Student: How does a binder grip a surface that mixes exposed backbone, greasy side chains and charged groups? Each gives up water on binding and needs a suitable partner in return.

Tutor: That is the problem posed by this bacterial DUF1902 domain-containing protein, and our binder is a nanobody. All the structures and binding effects we discuss are computed, and none is measured.

Student: Here is the target: MRTLKVQALWDGEAGVWVAESDDVPGLATEAATLEELLAKLAVMVPELLEENGVALELPVELRLEATRPLVFS

And the starting nanobody: QVQLVESGGGLVQAGGSLRLSCAASGSISSDNTMGWYRQAPGKQRELVATITRRGSADYADSVKGRFTISRDNAKNTVYLQMNSLKPEDTAVYYCRHREFQGELLLSYWGQGTQVTVSS

The two are predicted to dock like this:
């Protein structure tokens, strides 16, 4: 099984999670919640890999790692 | 429905610069990304750069440090600033617009603009 790594980074100014990945060239998307982000990734990642000519042997899984800075006042 | 109009292509000497523009019009969802792809003769179309509506960008390794993608949301226009151009950058450059309508991902392409880099 191949695992594709995607980082979800919190942008506190915009109030969204921003997706990035070295495993999925061209991935650029964002969402207000991680659930929404995963739903978008489930659609976008297969299309991007196909467009980039990446042949992957099924099954393939997506690992989402979320990072959020803690704010202290 | 989204229409894309590219401009800014042309002939330039190696080491030179060009700026491509792509204006999107029509019924545009706020949940969108735009980008640039290119296709050289005899090669597959390849990713160059993508950018979210908020400005988060990703680049192909071959153009990092030389190309900069940006956008003007008020004009629904994406730009590609291409510096330090090489003959290998010669290709037709295509604008791409992707948007979500609910769970449906819609995808649109421009007509392409030719970039030729002479040695």
């Amino acid at each position: 099984m191949r695992t594709l790594k995607v980082q979800a980074l919190w942008d506190g100014e915009a109030g969204v999670w921003v997706a990035e990945s070295d495993d999925v060239p061209g991935l650029a998307t964002e969402a207000a919640t991680l659930e929404e982000l995963l739903a978008k990734l489930a659609v976008m990642v297969p299309e991007l890999l196909e467009e980039n000519g990446v042949a992957l042997e099924l099954p393939v899984e997506l690992r989402l790692e979320a990072t959020r800075p803690l704010v202290f006042s | 429905q989204v229409q894309l109009v590219e401009s800014g292509g042309g002939l330039v000497q190696a080491g030179g610069s060009l700026r491509l523009s792509c204006a999107a019009s029509g019924s545009i969802s706020s949940d969108n990304t735009m980008g640039w792809y290119r296709q050289a003769p005899g090669k597959q179309r390849e990713l160059v750069a993508t950018i979210t509506r908020r400005g988060s960008a990703d680049y192909a390794d071959s153009v990092k440090g030389r190309f900069t993608i940006s956008r003007d949301n008020a004009k629904n226009t994406v730009y590609l600033q291409m510096n330090s151009l090489k003959p290998e950058d010669t290709a037709v450059y295509y604008c791409r617009h992707r948007e979500f309508q609910g769970e449906l991902l819609l995808s649109y392409w421009g007509q392409g603009t030719q970039v030729t880099v002479s040695s």

Tutor: Numbering runs sequentially along each chain, without an antibody scheme. Every swap is in the binder, and each candidate is compared with the template, the best design so far.

Student: My claim is that Ser56 to Asn with Asp58 to Gly gives a better predicted binder. Do you agree?

Tutor: I disagree; it's about equal. In CDR2, Asn56 rests against the target's Val18 and hydrogen-bonds to its Glu30. But Gly58 loses the bond to the backbone of target Gly26, and the binder's Leu47 and Thr50 lose packing on that loop. Gains and losses may cancel, and the template stays.

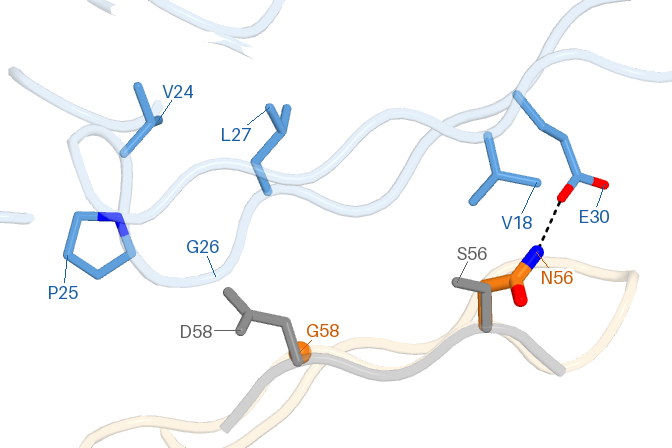
Ser56 to Asn and Asp58 to Gly near target Val18, Gly26 and Glu30, with old side chains gray, new ones orange and target residues blue. In every panel, a dashed line is a polar contact in that particular model; the discussion ignores those that don't recur across predictions.

Student: Does Arg98 to Ser with Glu103 to Asp help or hurt?

Tutor: It hurts predicted binding, and no reliable pose emerges. In CDR3, Arg98 lies against the target's Leu48 and forms a salt bridge with its Glu51, while Glu103 only grazes target Val43. Losing arginine's reach and charge could matter, but the swaps aren't separated.

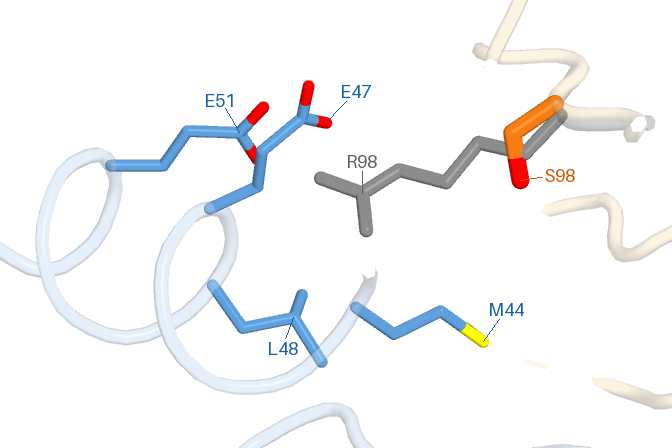
Arg98 to Ser, overlaid on the earlier pose, near target Glu47, Leu48 and Glu51.

Student: Does Asp31 to Glu with Arg98 to Tyr reduce predicted binding?

Tutor: Yes, it does, and the placement becomes uncertain. Asp31 in CDR1 pairs with the target's Lys40. Glutamate keeps that charge but extends it, while tyrosine cannot form Arg98's salt bridge. Either could be responsible.

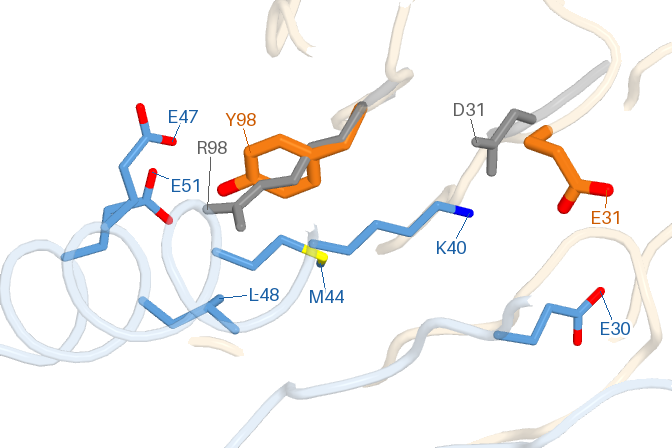
Asp31 to Glu and Arg98 to Tyr, overlaid on the earlier pose, near target Lys40 and Glu51.

Student: Give a verdict on Thr52 to Ile with Leu105 to Ile: tighter, looser or the same?

Tutor: Looser, by prediction, with no dependable pose. Isoleucine lacks the hydroxyl that Thr52 in CDR2 can offer the target's Glu30. In CDR3, Leu105 covers target Val43 and Met44, where a side chain branching nearer the backbone may fit differently.

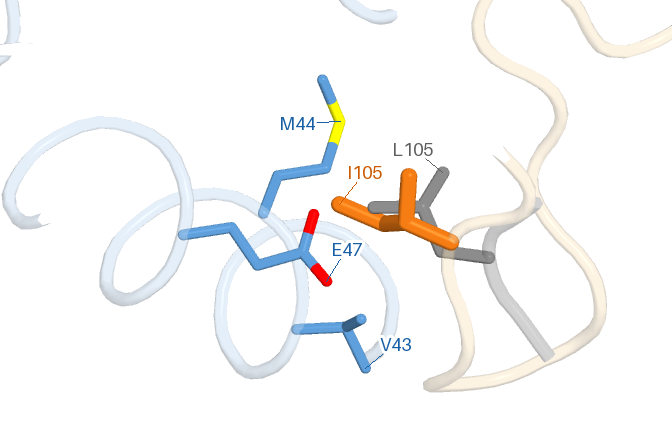
Leu105 to Ile, overlaid on the earlier pose, near target Val43, Met44 and Glu47.

Student: I claim that Thr52 to Ser with Arg53 to Phe improves predicted binding. Agreed?

Tutor: Agreed, and by a wide margin, so both swaps enter the template. Ser52 keeps the hydrogen bond to the target's Glu30 and still touches its Ala28. Phe53 merely brushes Glu30, where Arg53 has no steady contact. The binder's Arg54 trades its salt bridge with Glu30 for a backbone hydrogen bond. CDR2 may sit more comfortably, but these contacts don't explain so large a gain.

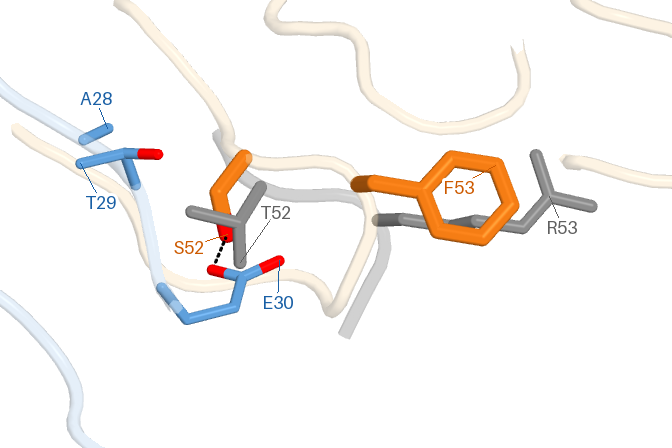
Thr52 to Ser and Arg53 to Phe beside target Ala28, Thr29 and Glu30.

Student: Is Thr50 to Leu with Asp58 to Asn a help or a hindrance?

Tutor: Neither, in the prediction, so the template stays. Leu50 in CDR2 keeps touching the target's Gly26 but gives up threonine's bond to its backbone. Asn58 bonds to the backbone of both Gly26 and neighboring Leu27, where aspartate bonds only to Gly26.

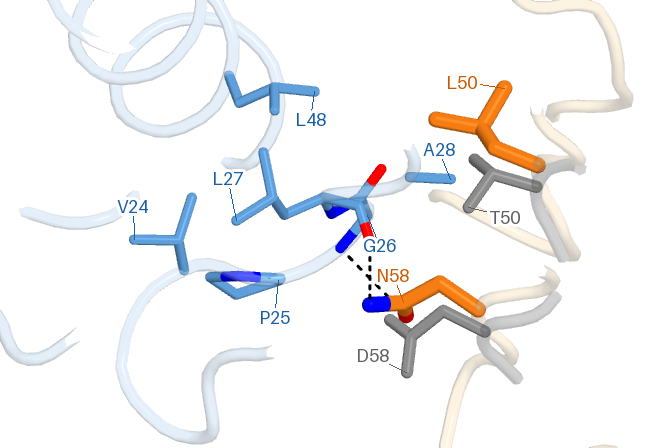
Thr50 to Leu and Asp58 to Asn beside target Gly26 and Leu27.

Student: Does Arg98 to Leu alone weaken predicted binding?

Tutor: Yes, severely, and no convincing pose remains. In this template, Arg98 forms salt bridges with Glu47 and Glu51 on the target's helix. Leucine can form neither, which suggests this version of the binder relies on them.

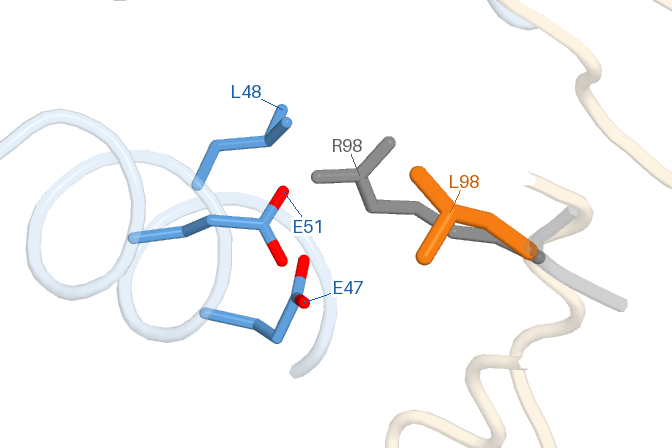
Arg98 to Leu, overlaid on the earlier pose, near target Glu47, Leu48 and Glu51.

Student: What is the verdict on Thr33 to Tyr with Ser52 to Asn?

Tutor: Much looser, as modelled, with the pose unresolved. Thr33 in CDR1 bonds to the backbone of target Ala28, and Ser52 to target Glu30. Both replacements are larger and might crowd this close approach.

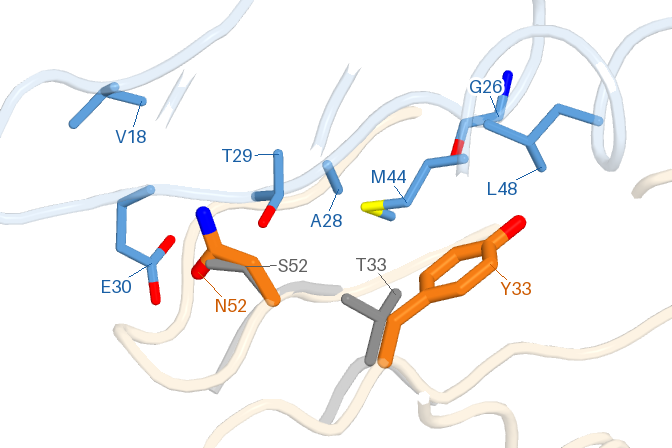
Thr33 to Tyr and Ser52 to Asn, overlaid on the earlier pose, near target Ala28 and Glu30.

Student: Suppose I say Thr33 to Val with Arg96 to Tyr makes a better binder.

Tutor: I disagree; it is predicted to bind far worse. Valine has threonine's shape without its hydroxyl, and the bond to target Ala28 disappears. In CDR3, Tyr96 finds no steady contact, whereas Arg96 pairs with the target's Glu47 and Glu51. The binder's Tyr37 and Arg98 also lose their bonds to Glu51, and a new bridge from its Arg45 apparently cannot compensate.

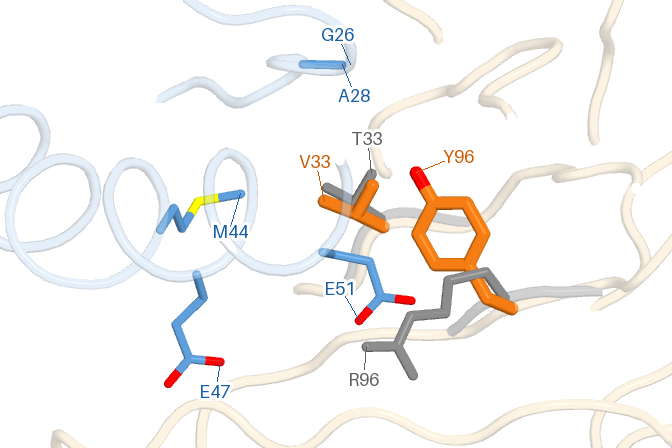
Thr33 to Val and Arg96 to Tyr near target Ala28, Glu47 and Glu51.

Student: Does Asp58 to Asn with Arg98 to Leu help or hurt?

Tutor: It helps predicted binding, and both swaps join the template. Asn58 bonds to the backbone of target Gly26 and Leu27, while Leu98 hardly touches target Leu48. Since Leu98 alone fares so badly, Asn58 makes the difference in this setting. Its amide can both donate and accept hydrogen bonds, which may suit exposed backbone better than a carboxylate does.

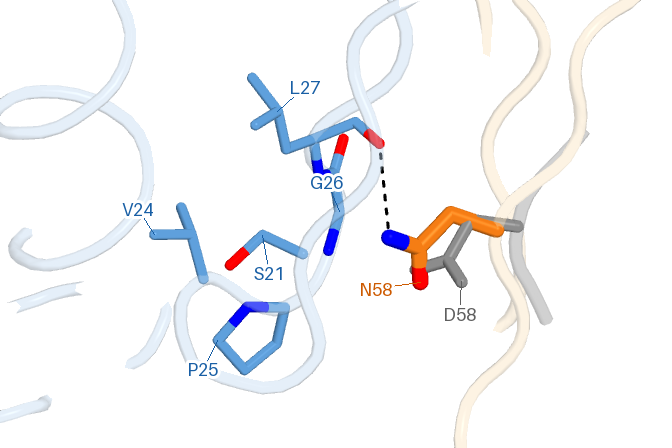
Asp58 to Asn beside target Pro25, Gly26 and Leu27.

Student: Does Phe53 to Ser with Asn58 to Asp reduce predicted binding?

Tutor: Yes, sharply, leaving no trustworthy pose. This restores the earlier unfavorable pairing of Asp58 with Leu98, removing the amide that bonds to target Gly26 and Leu27. Losing Phe53 may also contribute, despite its faint contact with target Glu30.

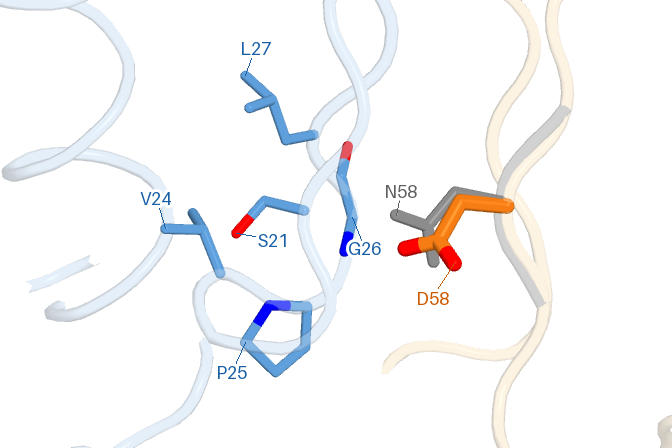
Asn58 to Asp, overlaid on the earlier pose, near target Gly26 and Leu27.

Student: Arg54 to Tyr: tighter, looser or the same?

Tutor: About the same in the prediction, so Arg54 stays. Both of these CDR2 residues lie against the target's Ala14, Val16 and Glu30 and make a backbone hydrogen bond with Glu30. Elsewhere, the binder's Phe53 gains a bond to Glu30 and its Asn58 loses one to Gly26. Positive charge seems dispensable at position 54.

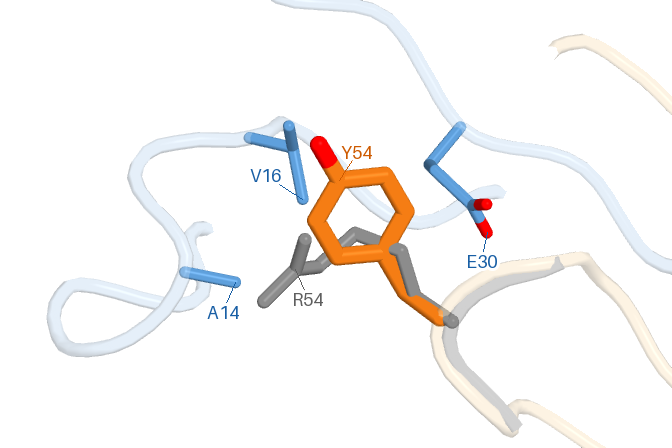
Arg54 to Tyr near target Ala14, Val16 and Glu30.

Student: My claim is that Ser52 to Thr with Asn58 to Asp beats the template. Do you agree?

Tutor: No, predicted binding is much worse. Thr52 keeps serine's contacts with the target's Ala28, Thr29 and Glu30, but Asp58 loses the bonds to its Gly26 and Leu27. That points toward position 58, though threonine isn't cleared.

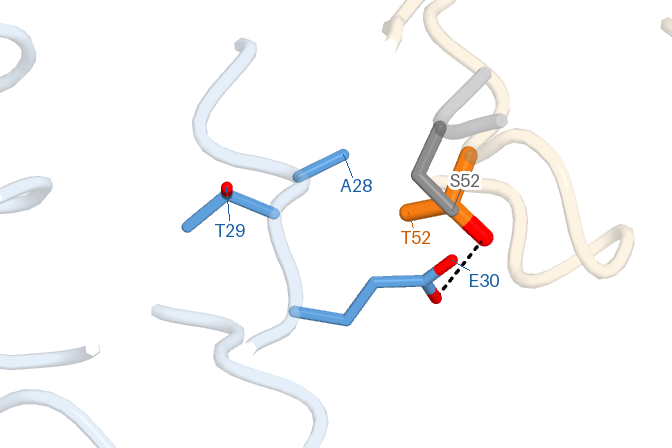
Ser52 to Thr beside target Ala28, Thr29 and Glu30.

Student: Does Thr50 to Leu by itself help or hurt?

Tutor: It helps predicted binding, and Leu50 enters the template. It sacrifices the hydrogen bond to target Gly26 but still rests against that residue. The binder's Asn58 now packs against target Leu27, and framework Tyr37 and Leu47 against target Asn52. Better overall fit may outweigh the lost bond. This design differs from the earlier neutral Leu50 and Asn58 candidate only by Leu98, so context evidently matters.

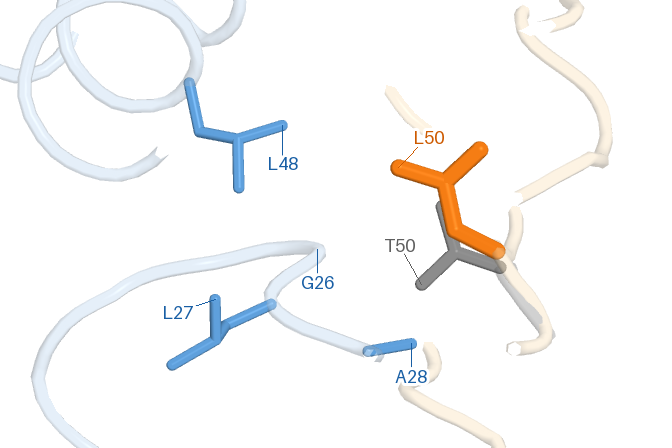
Thr50 to Leu near target Gly26, Leu27, Ala28 and Leu48.

Student: Does Ser52 to Thr with Arg54 to Leu lower predicted binding?

Tutor: Yes, greatly. Both keep their hydrogen bonds with the target's Glu30, and Leu54 touches its Val16 instead of Ala14. Farther away, the binder's Tyr37 loses its hold on target Glu51 and Asn52. The binder may shift, but the local contacts don't explain the drop.

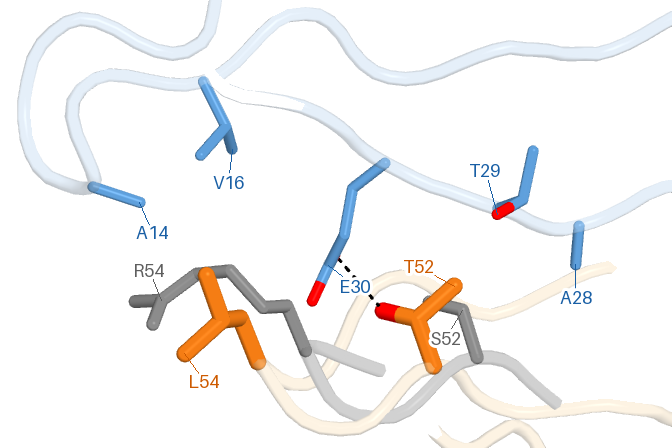
Ser52 to Thr and Arg54 to Leu near target Ala14, Val16 and Glu30.

Student: And your verdict on Asp31 to Gln with Asn58 to Leu?

Tutor: Far looser, by prediction, with no credible pose. Glutamine lacks the charge that pairs with target Lys40, and leucine's side chain cannot hydrogen-bond to the target's backbone. Either loss could be costly.

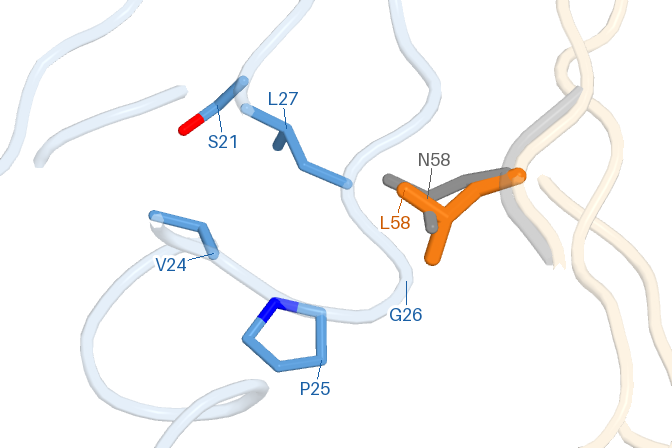
Asn58 to Leu, overlaid on the earlier pose, near target Gly26 and Leu27.

Student: Which design comes out best overall?

Tutor: The one carrying Thr50 to Leu, Thr52 to Ser, Arg53 to Phe, Asp58 to Asn and Arg98 to Leu. It is predicted to bind far better than the start, with a confidently modelled interface.

Its sequence is: QVQLVESGGGLVQAGGSLRLSCAASGSISSDNTMGWYRQAPGKQRELVALISFRGSANYADSVKGRFTISRDNAKNTVYLQMNSLKPEDTAVYYCRHLEFQGELLLSYWGQGTQVTVSS

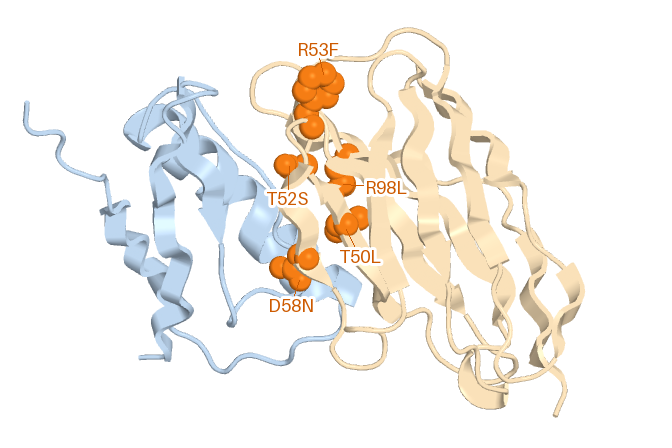
The final complex, with the target pale blue, the binder pale orange and side chains that differ from the start as orange spheres.

Student: So what does this target want from a binder?

Tutor: Along the target's loop from Pro25 to Glu30, the predictions favor binder Asn58 for backbone hydrogen bonds, Leu50 for packing, and small hydroxyl side chains at 33 and 52. Position 54 accepts arginine or tyrosine, while Phe53 arrives with Ser52 and has no clear role of its own.

On the target's helix, the favored design pairs binder Asp31 with Lys40, Arg96 with Glu47 and Arg45 with Glu51. Its Phe100 and Leu105 cover the greasy Val43 and Met44, and its Tyr37 bonds to target Asn52. These roles are read from the model, without single swaps to confirm them.

The predictions discourage removing Arg98 while Asp58 remains, and giving up Asn58 once Leu98 is present. More tentatively, because the swaps come in pairs, they argue against altering Asp31, Thr33 or Arg96, or putting anything larger than serine at 52.